# Substitutions in a nanobody against an iron-molybdenum cofactor biosynthesis domain

The target was a bacterial dinitrogenase iron-molybdenum cofactor biosynthesis domain-containing protein, or possibly one domain of it. The binder was a 126-residue nanobody.

Target sequence: MKIAIPIFKDRVAPHFGSSSEVLLVEIRSGSVHQEAKWDVGGQGPLEMARRLLDLGVDKIICGGIDRFYREWLINKGVSVDDNRKGKASEIIQKMLRDKKMFSPLKKGGN

Starting nanobody: QVQLVETGGGLVQPGGSLRLSCTASGFTFSSYTMRWVRQAPGKGLEWLSGISGNGRITTYADSVKGRFTISRDNAKNTLYLQMNSLQPDDTAVYFCAAEPGSYRAIWLDDPGIDYWGQGTQVTVSS

Here is the predicted structure of the unmutated complex.
Amino acid sequence: MKIAIPIFKDRVAPHFGSSSEVLLVEIRSGSVHQEAKWDVGGQGPLEMARRLLDLGVDKIICGGIDRFYREWLINKGVSVDDNRKGKASEIIQKMLRDKKMFSPLKKGGN
Amino acid sequence: QVQLVETGGGLVQPGGSLRLSCTASGFTFSSYTMRWVRQAPGKGLEWLSGISGNGRITTYADSVKGRFTISRDNAKNTLYLQMNSLQPDDTAVYFCAAEPGSYRAIWLDDPGIDYWGQGTQVTVSS
Repeated sequence: MKIAIPIFKDRVAPHFGSSSEVLLVEIRSGSVHQEAKWDVGGQGPLEMARRLLDLGVDKIICGGIDRFYREWLINKGVSVDDNRKGKASEIIQKMLRDKKMFSPLKKGGN
Repeated sequence: QVQLVETGGGLVQPGGSLRLSCTASGFTFSSYTMRWVRQAPGKGLEWLSGISGNGRITTYADSVKGRFTISRDNAKNTLYLQMNSLQPDDTAVYFCAAEPGSYRAIWLDDPGIDYWGQGTQVTVSS
């Protein structure tokens, strides 16, 4: 699963279209498999949304987002988890912990 | 016709730094996602880092994140790897590689490599 998080420094940006960086994370087998960082360089929210599709992103975790961009992304098959705040790394770790609770793997099965 | 030539390898003490360069010719450099890959003695290939054609998207393996920095200068057709805080287990042959540009190509585990360099030896030893 490929996740995008618009950030300011190490925290979720207040609005989807206001960040200059996006953290890109691939989750595989319940852990972070790889990370990438995208310097958006002042591109507007529409171009950012288009690029996220080209990157093959499955899910966006963001702060505020205009209804137009949220609906457009959802119509393209991208999950939108908005109204988040705090450190992006902590949100990712909490999400991984919650997945292990719902889908217990054979980690204790020796 | 197509060439990727790595330079800047050598012997360095633990904790030291090196900067690798990869000079490209024979293709449109700015259209390619570029990668650094290494092979330690007796081991398989380890994908270290990637950078998109315009340089705006970078990725790093966990083993080098925070210590290595990938960059490119499209005007000079040159890819760089700044390696800091080197340790003995960073000893390897380092290769640059080129993959045709799509944004999905930045993900390290899905490479469609067109071109490989010859490699440069990095040895970290006290």

The target site combined strand residues (K2, L24 to E26, R28 and H33 to D39), helix residues (R51, D54 and L55) and adjoining loops. The nanobody's CDR2 loop paired backbone to backbone with target K37 and D39, while CDR3 lay across the helix and strands. Numbering is sequential along each chain and follows no antibody scheme.

All structures and binding effects here were computed rather than measured, so they are plausible estimates at best. Each design was made from the best one so far, called the parent sequence, and every substitution was in the nanobody.

1. P111→L replaced a CDR3 proline that had no lasting contact with the target. The takeaway was that predicted binding improved greatly, and this design became the parent sequence. The leucine made no lasting contact either, but binder I106 and L108 gained contacts with target Q34, binder I57 met target L24, and binder D109 left target H33. Removing proline's backbone constraint may have let the loop settle differently.

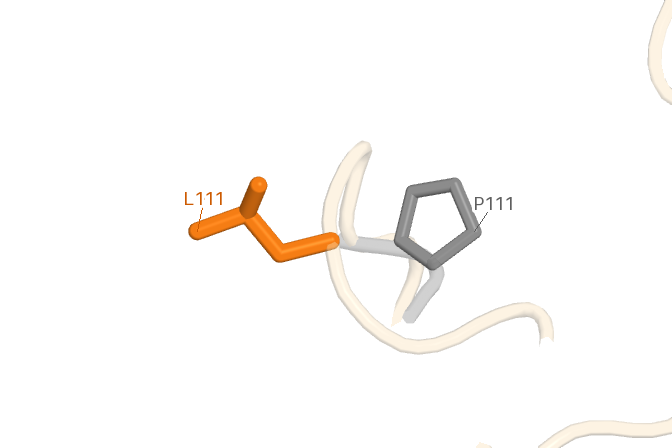
P111→L, with the old binder overlaid on the new pose, the old side chain gray and the new orange; target residues, blue in close-ups, are too distant to appear. Only one of the repeated predictions is pictured each time, with dashes for its possible hydrogen bonds; the text follows the consensus of the predictions, so the two can differ.

2. T58→H changed a CDR2 residue whose backbone hydrogen-bonded to that of target K37. With histidine in place, predicted binding was weaker than for the parent sequence, which was kept. The backbone bond survived, so the contacts did not explain the loss.

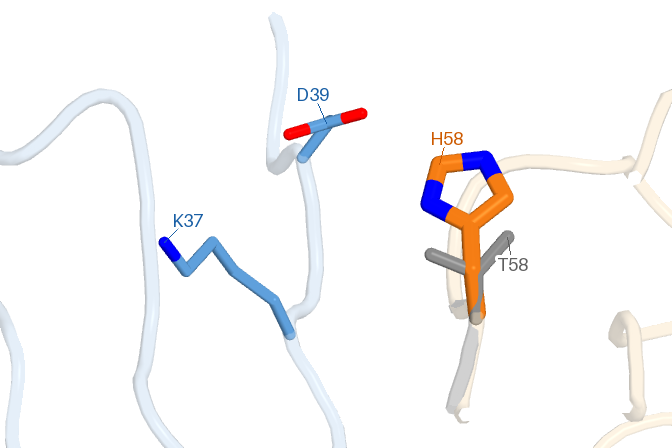
T58→H beside target K37 and D39.

3. I57→S and W107→T came together. Binder I57 had rested against target L24, W38 and L55, while binder W107 had covered target K2, L24, V25 and E26 and hydrogen-bonded to the L55 backbone. The predicted change in binding was a large decrease, and the pair was dropped. No reliable placement of the nanobody emerged. Small polar side chains probably left nonpolar surface uncovered, though the two effects could not be separated.

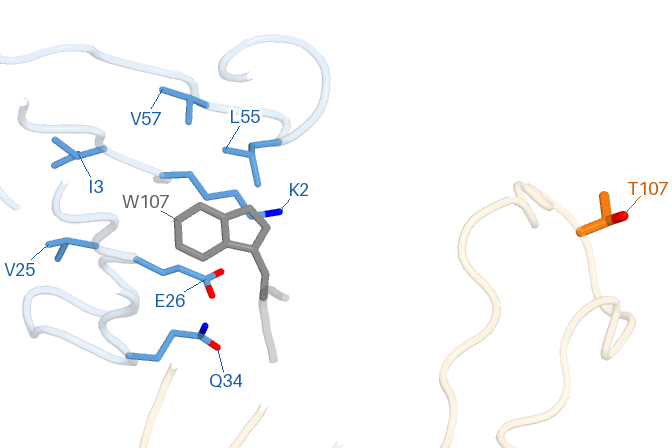
W107→T overlaid on the earlier pose, with target K2, V25, E26, Q34 and L55 among the residues drawn.

4. Consider L108→S, at a CDR3 leucine that leaned on target Q34 and made backbone hydrogen bonds to target R28 and Q34. Relative to the parent sequence, predicted affinity was sharply lowered, so leucine stayed. Serine held no consistent contact, suggesting that the leucine side chain had helped position the backbone for those bonds.

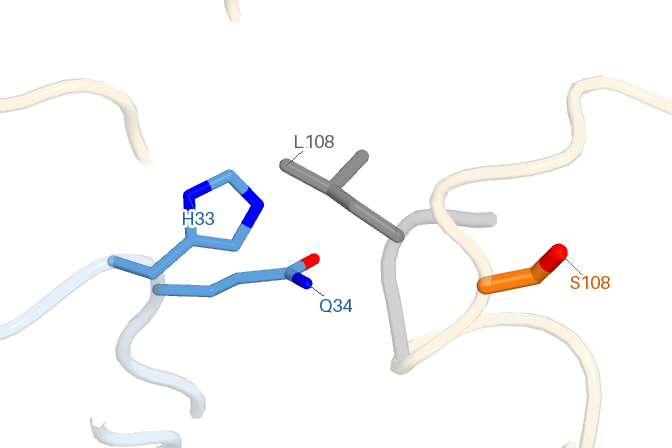
L108→S beside target H33 and Q34.

5. N54→T and R56→K both altered CDR2. Binder N54 had no regular partner, whereas R56 hydrogen-bonded to the backbone of target D39. From what the model said, the pair likely diminished binding greatly, and it was discarded. The complex could not be modelled with confidence. Lysine keeps arginine's charge but lacks its broad hydrogen-bonding group, a possible cause, although neither substitution was tested alone.

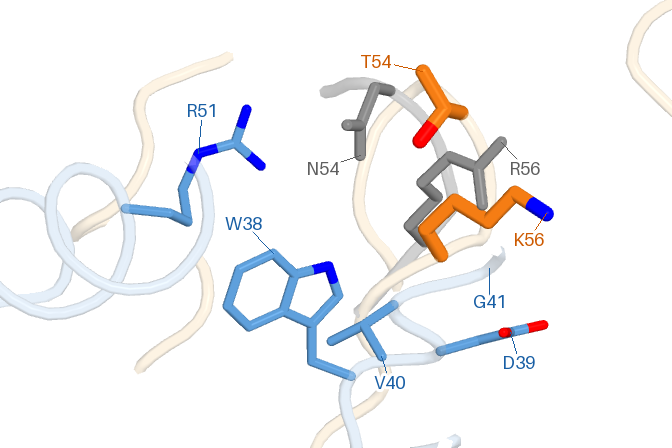
R56→K and N54→T with target W38, D39, V40, G41 and R51.

6. Y103→W enlarged a CDR3 ring that lay against target R51 and L55. Against the parent sequence, it was predicted to lose heavily on binding and was not kept. Tryptophan reached target W38 and D54 as well, and contacts formed elsewhere with target Q34 and E35. However, binder I57 lost target L24 and L55, and binder T59 lost its bond to the target E35 backbone. The larger ring may have unseated CDR2.

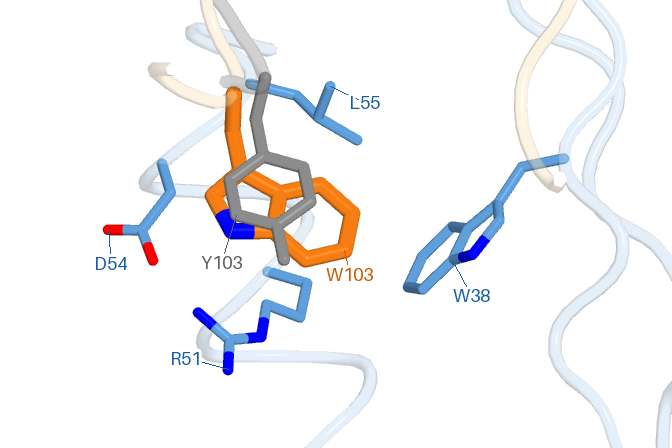
Y103→W with target W38, R51, D54 and L55.

7. L108→F returned to the leucine touching target R28 and Q34. The upshot was that modelled binding deteriorated severely, and leucine again stayed. Phenylalanine kept the packing and backbone bond with target Q34 but lacked the bond to R28. Together with the serine result, this suggested that leucine's shape mattered as well as its hydrophobicity.

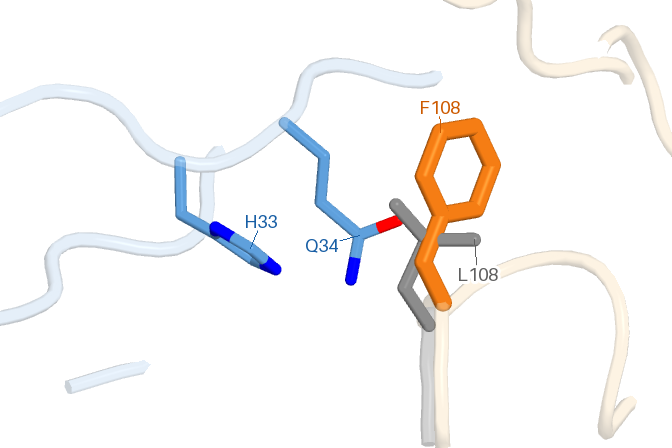
L108→F beside target H33 and Q34.

8. R104→G removed a CDR3 side chain at a position that only grazed target L53 to G56. With glycine in place, computed binding was far weaker than for the parent sequence, which stood. No dependable bound arrangement was found. Such light contacts hardly explained this, but glycine may have made the loop too flexible.

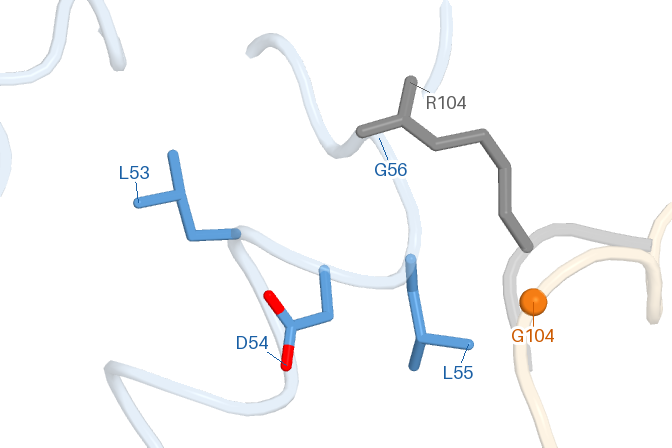
R104→G with target L53, D54, L55 and G56.

9. T28→S in CDR1 and D109→S in CDR3 replaced residues with no persistent target contact in the parent sequence. The predicted change in binding was an increase, and both were carried forward. Binder S28 still had no partner, while S109 hydrogen-bonded to target E26. A neutral hydroxyl plausibly suited that acidic neighbour better than a carboxylate, though neither substitution could be credited alone.

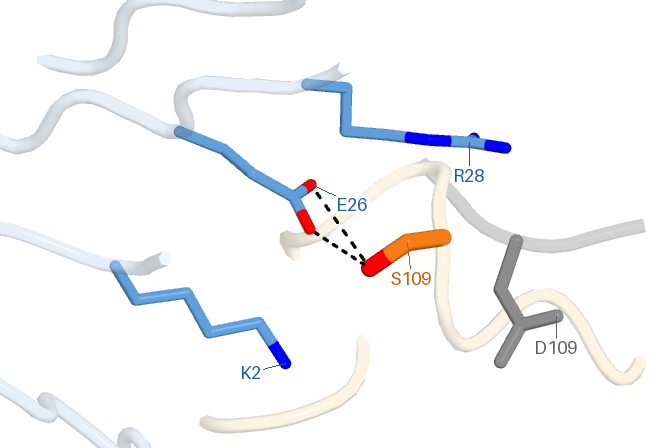
D109→S with target K2, E26 and R28.

10. Consider Y103→D with R104→S. Binder Y103 had hydrogen-bonded to target R51 and pressed against R51, D54 and L55, while binder R104 sat near the like-charged target K2. Expected affinity fell far below that of the parent sequence, and both were rejected. The aspartate formed a salt bridge with target R51 and still touched L55, and the serine brushed D54 and L55. Binder S109 lost its bond to target E26, and binder D110 its salt bridge to target K2. The new charge pair apparently could not offset the combined losses.

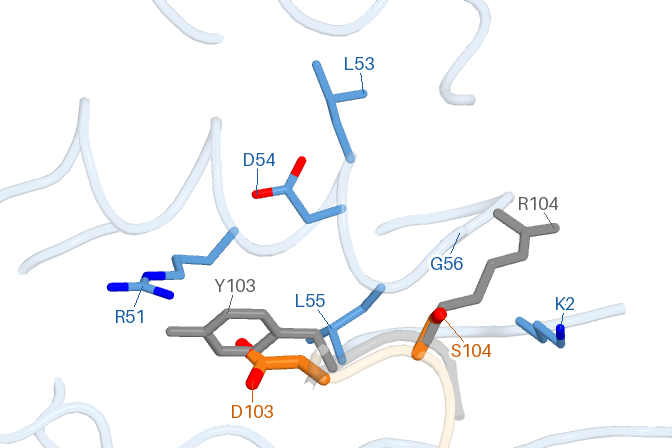
Y103→D and R104→S with target K2, R51 and L53 to G56.

11. W107→D replaced the tryptophan that spanned target K2 and L24 to E26 and bonded to the L55 backbone. According to the model, it likely weakened binding drastically, so tryptophan remained. The nanobody's position became uncertain. Aspartate could probably neither fill the space nor replace the indole's hydrogen-bond donor.

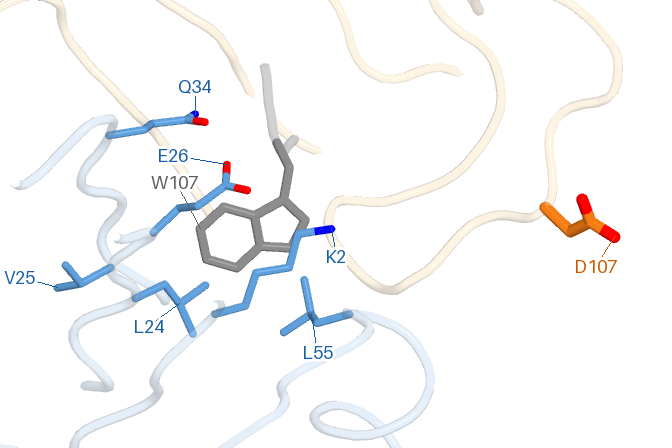
W107→D overlaid on the earlier pose, with target K2, L24, V25, E26, Q34 and L55.

12. E99→Q neutralized a CDR3 residue with no sustained target contact. Against the parent sequence, it was predicted to win on binding and was adopted. Glutamine also stayed off the target, leaving the gain unexplained by contacts. An effect on loop shape or overall charge was possible.

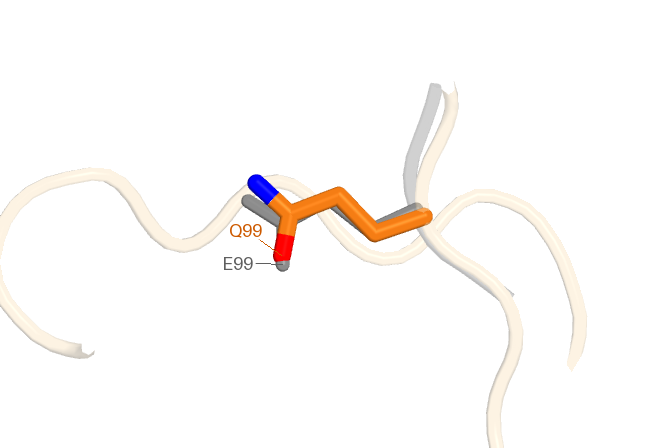
E99→Q, with no target residue near enough to draw.

13. G101→D added a charge at another CDR3 position lacking a stable target contact. The takeaway was that predicted binding held about steady, and the parent sequence was retained. Aspartate found no partner either, which may explain why it was tolerated.

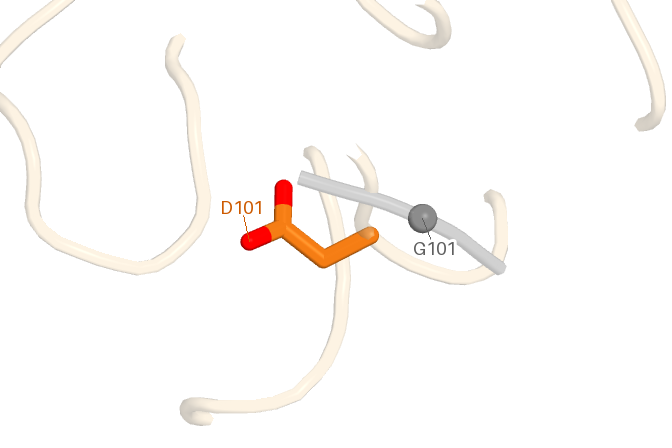
G101→D, with no target residue near enough to draw.

14. I57→D changed the CDR2 isoleucine nestled against target L24, W38 and L55. With aspartate in place, modelled binding was much weaker than for the parent sequence, and the design was set aside. Aspartate made no lasting contact and the nanobody shifted. Binder R56 lost its bonds to target D39, while the binder's framework L45 paired with target H33 and E35. A charge was probably too costly to bury in this hydrophobic patch.

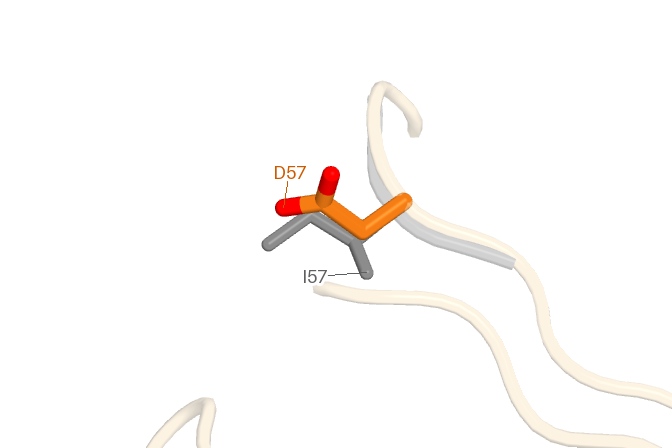
I57→D, with the old binder overlaid on the new pose and no target residue near enough to draw.

15. I106→T altered a CDR3 residue whose backbone hydrogen-bonded to target Q34. The computed change in binding was a steep decrease, so isoleucine was kept. No trustworthy pose resulted. Since threonine offers the same backbone, the larger nonpolar side chain may have supported the loop or shielded nearby hydrophobic surface.

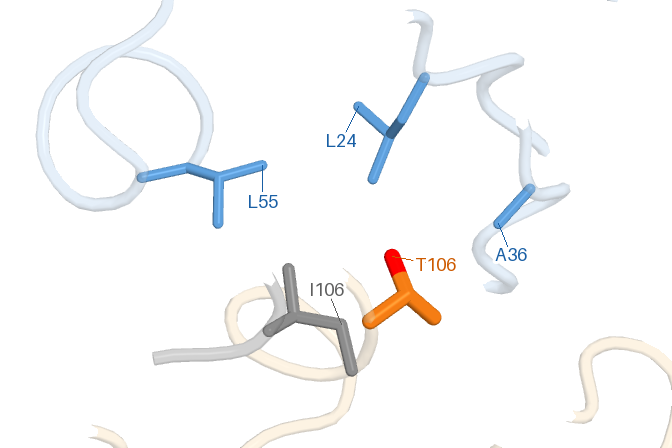
I106→T with target L24, A36 and L55.

16. Consider T58→M, at the residue paired with the backbone of target K37. Predicted affinity was neither clearly raised nor lowered, and the parent sequence stood. Methionine preserved the bond, as histidine had, so the contacts did not reveal why only histidine fared worse.

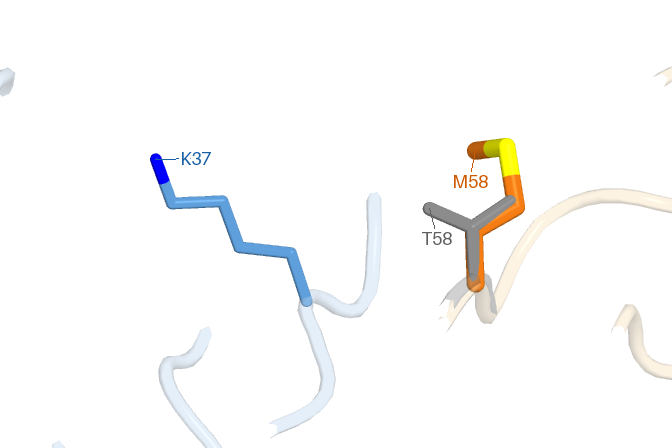
T58→M beside target K37.

17. S52→N changed a CDR2 serine with no consistent target partner. From what the model said, it likely enhanced binding, and this design became the parent sequence. Asparagine had no such partner either. The contacts gave no explanation, though it might have steadied CDR2 from within.

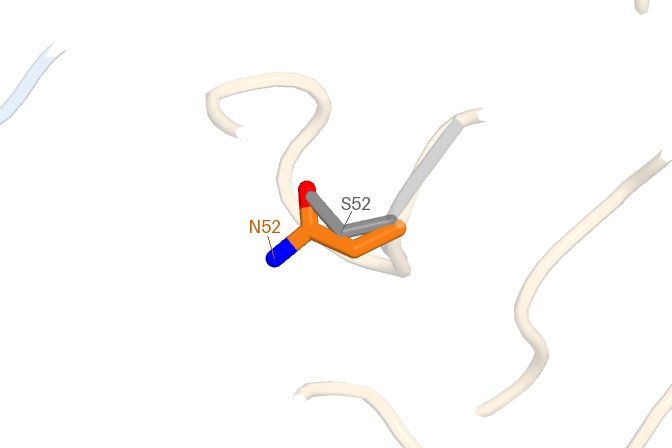
S52→N, with no target residue near enough to draw.

18. W107→H put a smaller ring where tryptophan touched target K2, L24 to E26 and the L55 backbone. Against the parent sequence, it was predicted to lose on binding by a wide margin and was dropped. No convincing complex emerged. Histidine is also aromatic and can donate a hydrogen bond, so tryptophan's size and reach probably mattered.

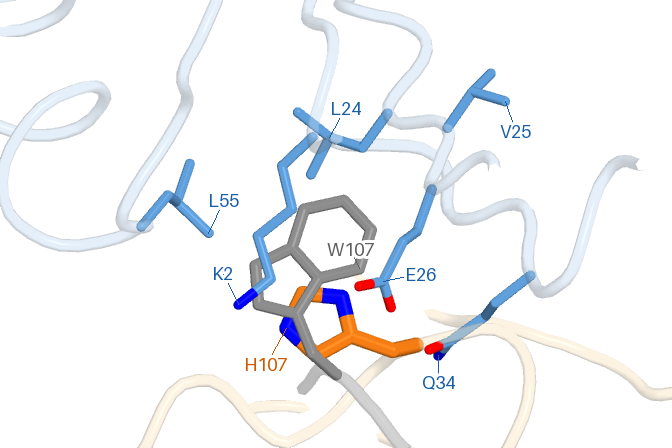
W107→H overlaid on the earlier pose, with target K2, L24, V25, E26, Q34 and L55.

The best overall was design 17, carrying T28→S, S52→N, E99→Q, D109→S and P111→L. Its predicted binding was far better than that of the starting nanobody, and its interface was modelled with confidence.

Final nanobody: QVQLVETGGGLVQPGGSLRLSCTASGFSFSSYTMRWVRQAPGKGLEWLSGINGNGRITTYADSVKGRFTISRDNAKNTLYLQMNSLQPDDTAVYFCAAQPGSYRAIWLSDLGIDYWGQGTQVTVSS

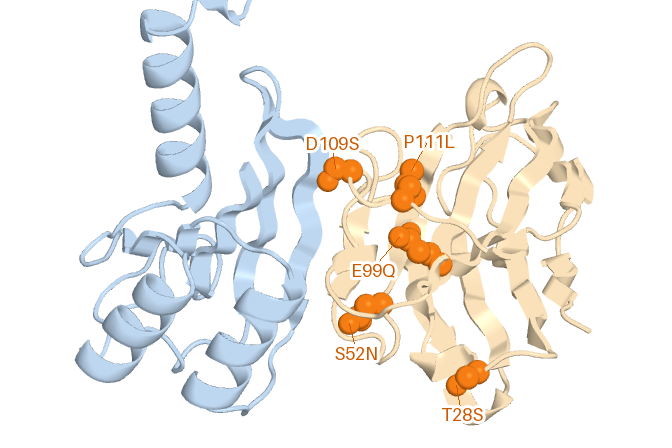
The final complex, with the target pale blue, the binder pale orange and side chains that differ from the start as orange spheres.

The predictions favored a binder that paired its CDR2 backbone, at R56 and T58, with target D39 and K37. They also favored hydrophobic I57 against target W38, a tyrosine at 103 on the target helix, and a full tryptophan at 107 between the target's strands and L55. Aliphatic I106 and L108 suited the stretch whose backbone bonded to target Q34. Polar pairs completed the interface: binder R56, K65, S109 and D110 with target D39, E35, E26 and K2, respectively.

The predicted gains came from positions that lacked a stable target contact when they were changed, most notably leucine for proline at 111. The predictions disfavored shrinking W107, putting a charge at 57, enlarging Y103, placing glycine at 104, making 106 or 108 polar, and introducing a ring at 58 or 108.